The binder, an antibody Fv, covers a patch of helices and adjoining strand on a bacterial toxin of the RelE/ParE family, part of a type II toxin-antitoxin system. This surface mixes aromatic, aliphatic and charged side chains.

Target sequence: MKQYRIDIAPEAGQEIEDIYLYIAEDSPDNAAGWYFVLHDKIQTLKDYPARCPLAFESSFYDYEIRNLIVGNYRVLFRIDGQIVQILHVKHGAQERKPF

Starting design: VH: QVQLVQSGAEVKKPGASVKVSCKAFGYIFIVYKIHWVRQAPGQGLEWVGWISPYRGITNYAQKFQGRVTMTRDTSISTAYMELSRLRSDDTAVYYCARERLLLDNLDIWGQGTMVTVSS VL: DIQMTQSPSSVSASVGDRVTIACRASESIENFLNWYQQRPGKAPQLLIYAASNLQSGVPSRFSGSGSGTDFTLTINSLQPEDFATYYCQQSSTDSWTFGGGTKLEIK

Predicted complex (target, then binder):
Amino acid sequence: MKQYRIDIAPEAGQEIEDIYLYIAEDSPDNAAGWYFVLHDKIQTLKDYPARCPLAFESSFYDYEIRNLIVGNYRVLFRIDGQIVQILHVKHGAQERKPF
Amino acid sequence: QVQLVQSGAEVKKPGASVKVSCKAFGYIFIVYKIHWVRQAPGQGLEWVGWISPYRGITNYAQKFQGRVTMTRDTSISTAYMELSRLRSDDTAVYYCARERLLLDNLDIWGQGTMVTVSS
Amino acid sequence: DIQMTQSPSSVSASVGDRVTIACRASESIENFLNWYQQRPGKAPQLLIYAASNLQSGVPSRFSGSGSGTDFTLTINSLQPEDFATYYCQQSSTDSWTFGGGTKLEIK
């Protein structure tokens, strides 16, 4: 089976850092744990990323956007050839609207 | 400001060891890998390896296996590179650099530390 | 390890010229290729990542192209501050390697 490559959009990188800092205000240990669980979950997208269901946000675009759930957060991504593009990381309670 | 600040120049004799420090400011130290890259006078860039500060996991270029040790102190956001059994051809500027989160490039570099090995 | 070969090793050009620098990998690295600029006496700075993406703050006169084994950095309308050495670097494998560098000298 061919593995996909992971590409992080700058916006997603910034969102991950912002979430880390938010959690770290209460607990630096929990923030580190959350980040490394997130990292490991994103790496699973190297194999069979299409297993993840379409996100509601996909309805706003002419391409598929899928989501991977990591705790209370949603990793929004698209598959483009052999690349998994991580577009956003959003809290599960956030409103589902165009980016 | 996001920056990496390295320790000062070192002069060492052959056979000694050197330990260079790299202190991080303005970002989340524990989640970004720190790479070490050296440059001999008048020469190109040579990758030495990286450390992931969270658990201290390292990956060294084959050329440096057995002579290099990378460590960190997360309480002071500082990475270290120690090179042992120094030779004159280890004379170089040693840089630390941050790997972007889940991206494969070095976006922030330290100012460099000159290490001179002479008898 | 993947060998990265840059050519030319040096180039002289005038302000306003278009300069092209080549980088070749010993095996396919897809688009996992970065370009760095190093001005004399300074640390390297990231110019381009993933073969063709400009790093934030890099002037638009810089561009990168290529995939697989053959890559190019292009500087359009060379400026005096572009006098520097340029390095390509592959991140396709766990053992990163840099090209030998291309020194850009202004006539």

Every structure and every effect on binding here is a computed prediction, not a measurement. Binder residues are marked VH or VL and numbered sequentially along each chain, not by an antibody scheme. Each trial is compared with the baseline, the best design up to that point.

What happens to binding with asparagine in place of VH Val31, phenylalanine in place of VH Tyr54 and arginine in place of VL Tyr49?

Result: Predicted binding decreases sharply, and the starting design remains the baseline. In that design, VH Val31 rests against target Tyr20 and Tyr35, VH Tyr54 meets target Ala32 and Phe36, and the framework residue VL Tyr49 grazes target Pro10. The variant cannot be placed reliably, so its contacts are unknown, and no single swap can be blamed.

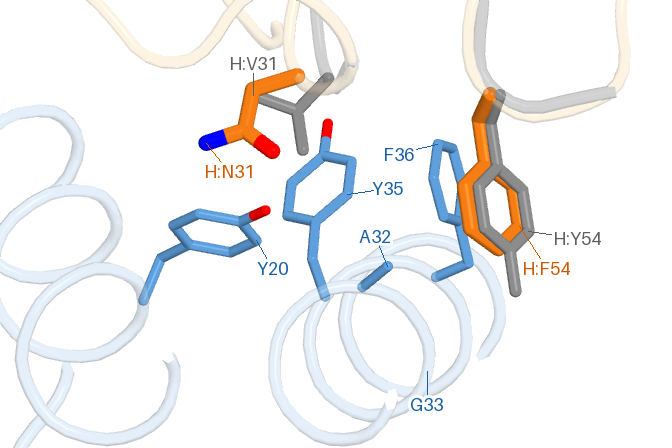
Phenylalanine in place of VH Tyr54 and asparagine in place of VH Val31 are laid onto the earlier pose, with old side chains gray, new ones orange, and target residues, including Tyr20, Tyr35 and Phe36, blue. Dashes in these pictures mark polar contacts in a single prediction; the discussion ignores those that don't recur across predictions.

Briefly, what does alanine in place of VL Ser92 do to binding?

Result: It has no clear predicted effect, and the baseline stands. This CDR-L3 serine only brushes target Arg5, while the alanine hydrogen-bonds to it through the backbone. The serine hydroxyl appears dispensable.

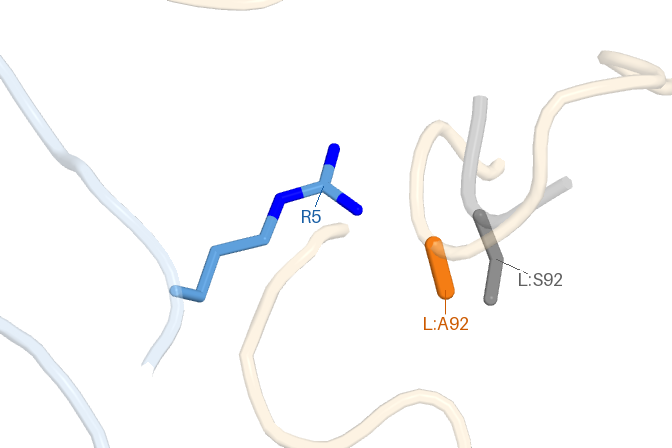
Alanine in place of VL Ser92, beside target Arg5.

Do methionine in place of VH Tyr54 and tyrosine in place of VL Ser92 tend to improve or spoil binding?

Result: They are predicted to spoil it, and the pair is set aside. Methionine removes the CDR-H2 ring that lies against target Ala32 and Phe36, while tyrosine adds bulk near target Arg5. With no dependable pose for the variant, contacts cannot show which matters.

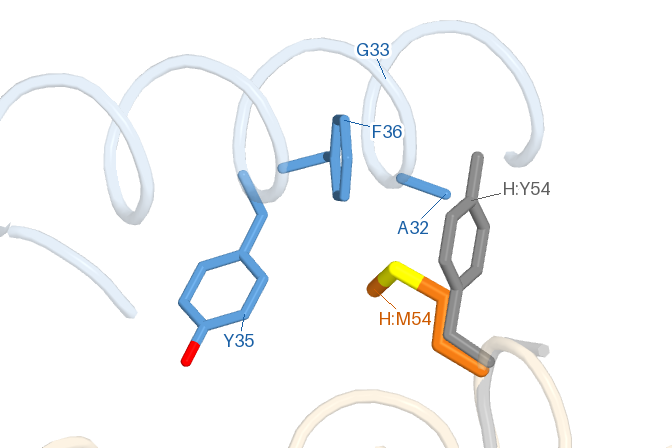
Methionine in place of VH Tyr54, near target Ala32, Tyr35 and Phe36.

Would alanine in place of VH Tyr32 make a stronger or weaker binder?

Result: Neither; predicted binding is comparable, so the tyrosine stays. Its hydrogen bond from CDR-H1 to target Glu17 disappears, and alanine finds no lasting partner. New CDR-H3 contacts may compensate: VH Leu101 meets target His39, VH Leu102 meets target Gln43, and the backbone of VH Leu103 hydrogen-bonds to target Arg5.

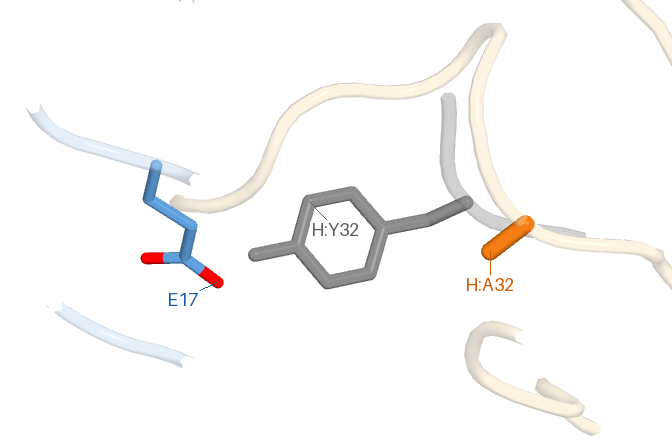
Alanine in place of VH Tyr32, with target Glu17.

How is recognition affected by valine in place of VH Ile30, isoleucine in place of VH Leu102 and tyrosine in place of VH Leu103?

Result: Modelled recognition suffers badly, and none of the swaps is kept. In the baseline, both CDR-H3 leucines press on target Ile8, while VH Ile30 skims target Tyr20, Ala32 and Phe36. Altered branching and bulk might disturb the fit around Ile8, but the variant's position is too uncertain to tell.

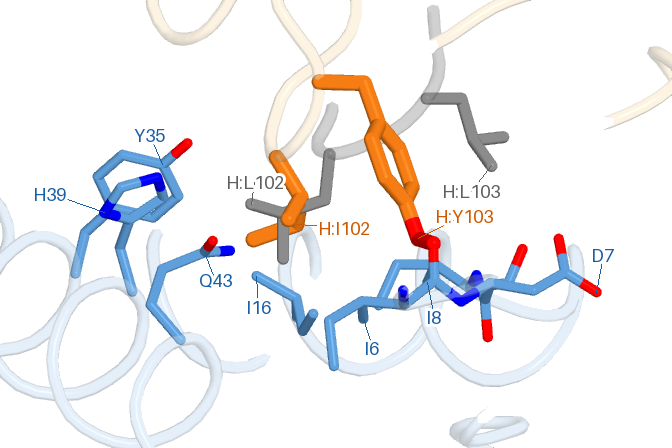
Isoleucine in place of VH Leu102 and tyrosine in place of VH Leu103, near target Ile8, Ile16, Tyr35 and His39.

What happens to binding with tyrosine in place of both VH Leu102 and VL Asn53?

Result: Predicted binding increases, and this becomes the baseline. VH Tyr102 keeps the leucine's contacts with target Ile8 and His39, reaches Ile16 and Tyr35, and hydrogen-bonds to His39. A ring with a polar tip seems suited to this largely hydrophobic patch. In CDR-L2, where asparagine had no steady partner, VL Tyr53 lies against target Pro10 and Glu11 and hydrogen-bonds to the latter.

The pose also shifts. Among other changes, VH Val31 gains target Ala32 and Phe36, while VH Tyr32 loses its bond to target Glu17. Either swap, or both, could account for the gain.

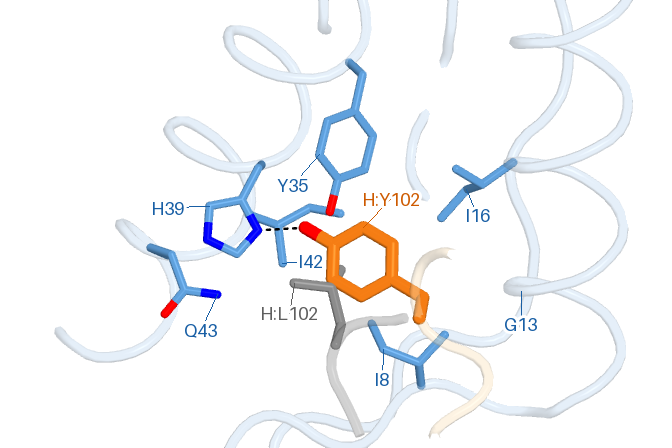
Tyrosine in place of VH Leu102, among target Ile8, Ile16, Tyr35 and His39.

Briefly, what do valine in place of both VH Ile28 and VH Tyr54, and leucine in place of VL Tyr49, do to binding?

Result: They impair predicted binding, so the baseline holds. The binder sits differently, with VH residue 28 leaving target Pro28 for Glu17 and Leu21. VH Val54 still reaches target Phe36 and adds Ala32. VL Leu49, lacking a hydroxyl, loses the tyrosine's hydrogen bond to target Gln14 and only grazes Arg5 and Ile83. The rearrangement obscures each swap's share.

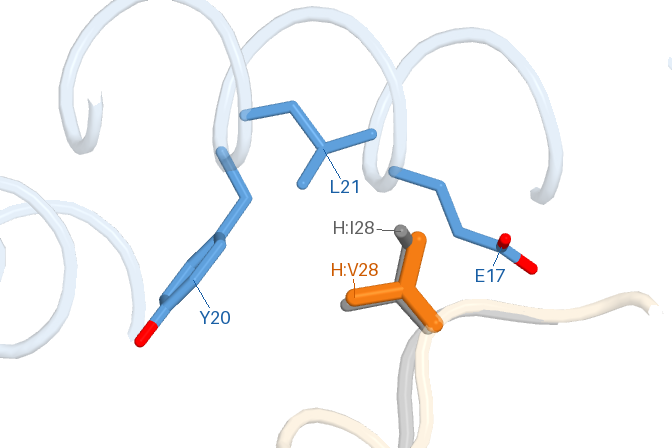
Valine in place of VH Ile28, near target Glu17, Tyr20 and Leu21, with the old binder laid onto the new pose.

Does isoleucine in place of VH Tyr54 tend to improve or spoil binding?

Result: It is predicted to spoil it severely, and the tyrosine stays. This swap alone removes the ring that meets target Phe36 and leaves no trustworthy pose. Hydrophobicity is apparently not enough here, and the tyrosine's flat shape or reach may be what counts.

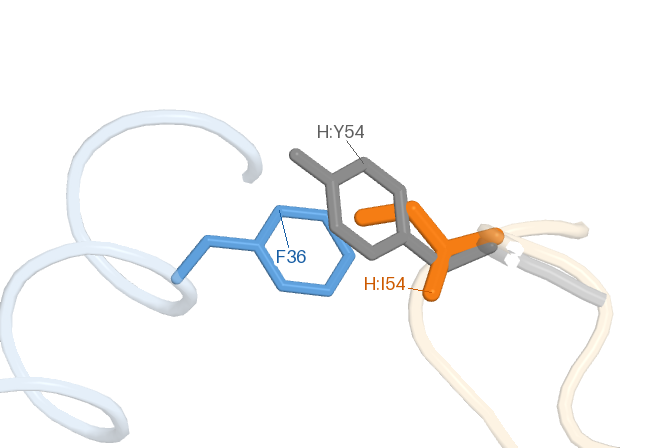
Isoleucine in place of VH Tyr54, laid onto the earlier pose beside target Phe36.

Would histidine in place of VH Tyr54, with asparagine in place of VH Arg100, make a stronger or weaker binder?

Result: The predicted binder is much weaker, and both swaps are dropped. Histidine offers target Phe36 a smaller, more polar ring, and neutral asparagine cannot reproduce the arginine's salt bridge to target Glu17. Either could hurt, though no reliable pose shows how.

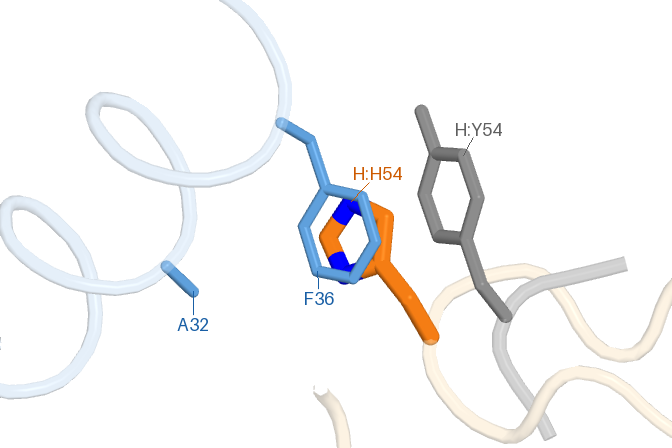
Histidine in place of VH Tyr54, with target Ala32 and Phe36.

How does tryptophan in place of VL Tyr53 affect recognition?

Result: Modelled recognition looks essentially the same, and the baseline keeps tyrosine. Tryptophan still covers target Pro10 and Glu11 but gives up the hydrogen bond to Glu11. That bond seems optional when a broad ring fills the position.

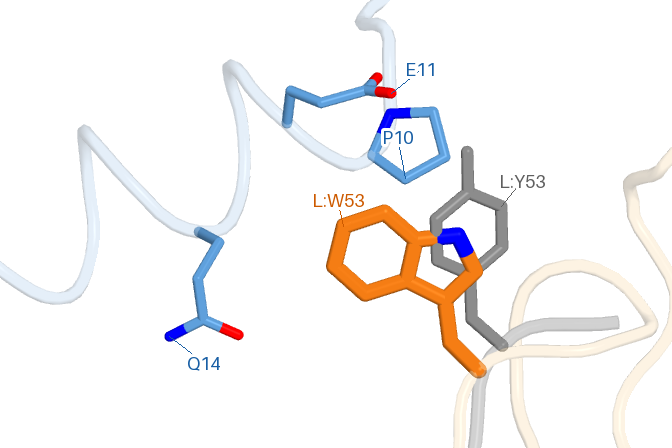
Tryptophan in place of VL Tyr53, near target Pro10, Glu11 and Gln14.

What happens to binding with tryptophan in place of VH Leu101?

Result: Predicted binding decreases, and the swap is not kept. Leucine touches target Tyr20 and Tyr35, whereas tryptophan touches Ile16 and Tyr35. The pose shifts, with VH Ile28 trading target Pro28 for Glu17 and Tyr20, and VH Val31 losing target Ala32 and Phe36. The large ring may fit only by displacing its neighbours.

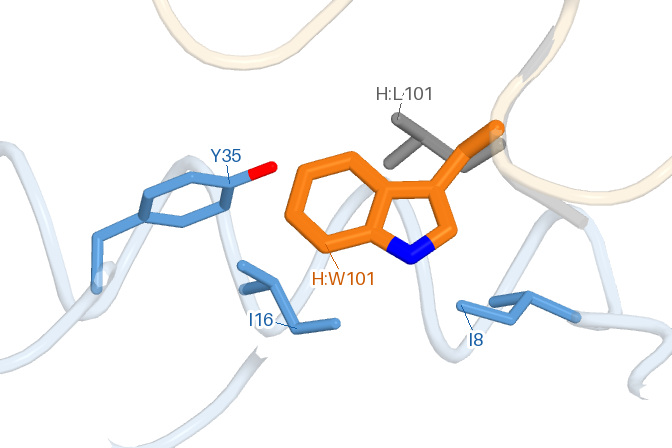
Tryptophan in place of VH Leu101, near target Ile8, Ile16 and Tyr35, with the old binder laid onto the new pose.

Briefly, what does tyrosine in place of each of VH Arg55, VL Phe32 and VL Ser92 do to binding?

Result: It improves predicted binding, and all three swaps enter the baseline. Where the arginine had no stable contact, VH Tyr55 leans on target Phe36 and hydrogen-bonds to Asp40. VL Tyr32, with its added hydroxyl, turns a glancing contact with target Asp7 into a hydrogen bond. VL Tyr92, like the serine it replaces, makes no steady contact. The first two swaps look the likelier contributors, but neither is tested alone.

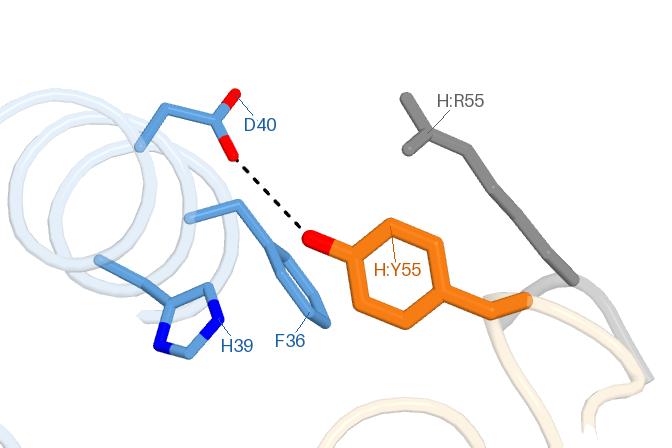
Tyrosine in place of VH Arg55, with target Phe36, His39 and Asp40.

Does arginine in place of VL Glu30 tend to improve or spoil binding?

Result: It is predicted to improve it, and the swap is carried forward. The CDR-L1 glutamate forms a salt bridge with target Arg5 but sits near the like charge of Asp7. Arginine reverses this, pairing with Asp7 while lying close to Arg5. Each arrangement mixes attraction and repulsion, so charge alone does not explain the gain. It may help that VL Tyr92 now rests on target Arg5 and makes a backbone hydrogen bond to it.

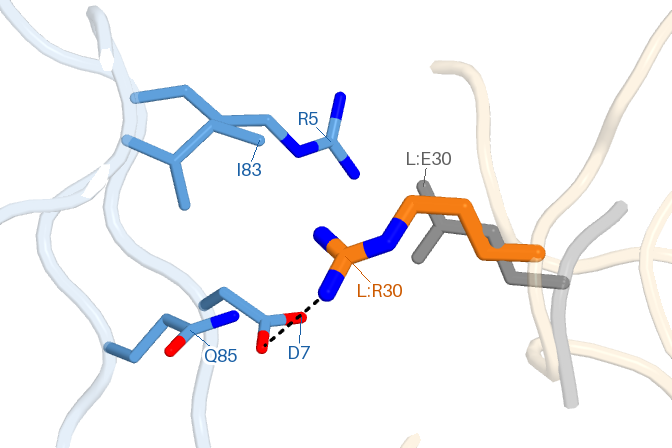
Arginine in place of VL Glu30, near target Arg5, Asp7, Ile83 and Gln85.

Would lysine in place of VH Tyr54, proline in place of VH Arg100 and lysine in place of VL Arg30 make a stronger or weaker binder?

Result: Predicted binding is far weaker, and the baseline is unchanged. VH Lys54 still touches target Phe36, and VL Lys30 preserves the salt bridge to target Asp7. VH Pro100, however, loses the bridge to target Glu17, and VH Tyr55 lets go of target Phe36 and Asp40. New hydrogen bonds to Glu17 from VH Tyr32 and the VH Leu101 backbone apparently fail to compensate.

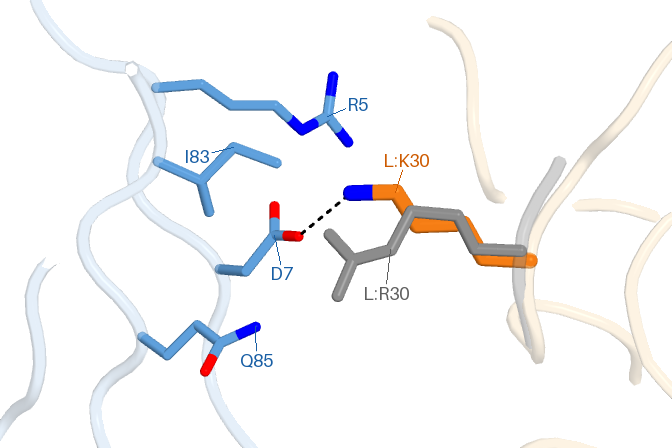
Lysine in place of VL Arg30, near target Arg5 and Asp7.

How does leucine in place of VH Arg100 affect recognition?

Result: Modelled recognition suffers greatly, so arginine remains. Leucine has no charge to pair with target Glu17, and the variant finds no convincing pose. As this swap comes alone, it suggests that the salt bridge is an important anchor.

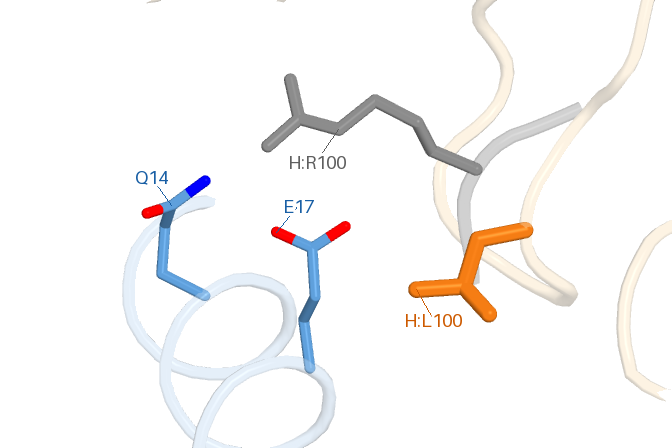
Leucine in place of VH Arg100, laid onto the earlier pose near target Gln14 and Glu17.

What happens to binding with proline in place of VH Leu101?

Result: Predicted binding increases, and proline joins the baseline. It keeps contact with target Tyr35 and gives up Tyr20, which VH Ile28 picks up. VH Ile30 takes over from VH Val31 against target Phe36, VH Leu103 moves from target Pro10 to Glu17, and VH Asp107 no longer sits near that glutamate's like charge. The compact, rigid proline may hold CDR-H3 in a shape that lets its neighbours fit better.

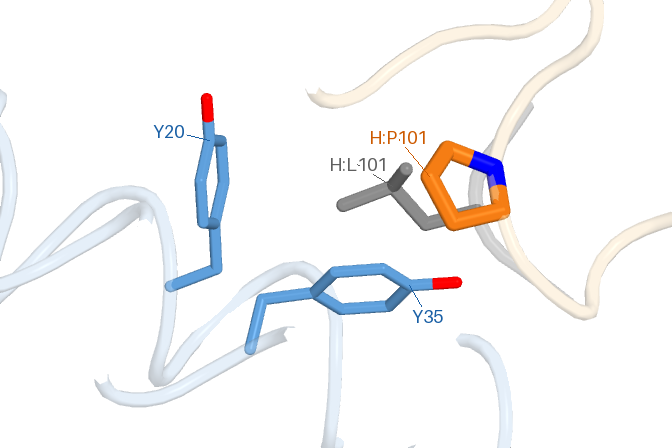
Proline in place of VH Leu101, with target Tyr20 and Tyr35.

Briefly, what does tryptophan in place of VL Tyr92 do to binding?

Result: No appreciable effect is predicted, and tyrosine is retained. Both residues lie against target Arg5 and make a backbone hydrogen bond to it, so either ring seems adequate. VL Arg30 is no longer close to that like charge, but this brings no evident benefit.

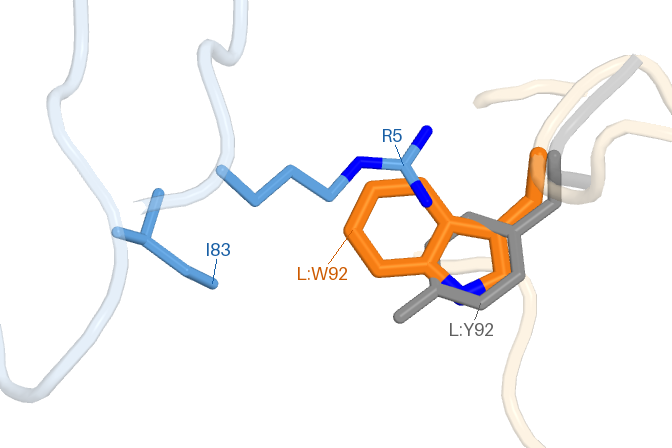
Tryptophan in place of VL Tyr92, near target Arg5 and Ile83.

Do glutamate in place of VH Pro101 and valine in place of VL Asn31 tend to improve or spoil binding?

Result: They are predicted to spoil it badly, and neither is kept. Glutamate still meets target Tyr35, but the neighbouring VH Tyr102 loses its packing against target His39 and Ile42. Valine gives up the asparagine's faint contact with target Pro10. A flexible, charged residue beside the hydrophobic patch is a plausible cause, though the swaps are not separated.

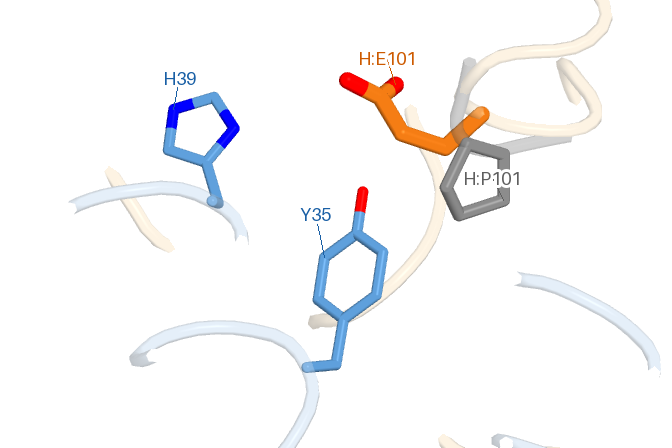
Glutamate in place of VH Pro101, with target Tyr35 and His39.

The best design overall is the baseline that takes in proline in place of VH Leu101. It also carries VH Tyr55 and Tyr102 and VL Arg30, Tyr32, Tyr53 and Tyr92. It is predicted to bind far better than the start, with a confidently modelled interface.

Final design: VH: QVQLVQSGAEVKKPGASVKVSCKAFGYIFIVYKIHWVRQAPGQGLEWVGWISPYYGITNYAQKFQGRVTMTRDTSISTAYMELSRLRSDDTAVYYCARERPYLDNLDIWGQGTMVTVSS VL: DIQMTQSPSSVSASVGDRVTIACRASESIRNYLNWYQQRPGKAPQLLIYAASYLQSGVPSRFSGSGSGTDFTLTINSLQPEDFATYYCQQSYTDSWTFGGGTKLEIK

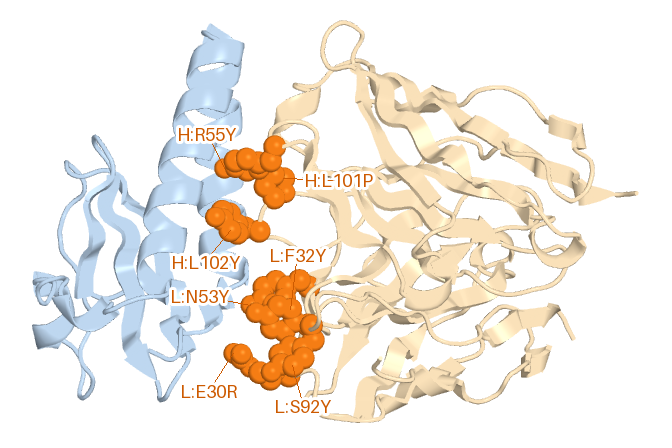
The whole final complex, with the target pale blue, the binder pale orange and the side chains that differ from the start as orange spheres.

What does this target want from a binder?

The predictions favor a CDR-H3 with arginine at VH 100 for target Glu17, compact proline at VH 101 against target Tyr35, and tyrosine at VH 102 among target Ile8, Ile16, Tyr35, His39 and Ile42. They favor tyrosines at VH 54 and 55 around target Phe36, the second also bonding to Asp40, while hydrophobic CDR-H1 side chains cover target Tyr20 and its surroundings.

In VL, they favor arginine at 30 and tyrosine at 32 facing target Asp7. Either tyrosine or tryptophan serves at VL 53, over target Pro10, and at VL 92, against target Arg5. The added tyrosines all arrive in groups, so their individual worth is less certain.

The clearest things to avoid, by these predictions, are an uncharged residue at VH 100, isoleucine at VH 54 and bulky tryptophan at VH 101. Other replacements for VH Tyr54, and glutamate at VH 101, also look unfavorable, though they are tried only alongside other swaps.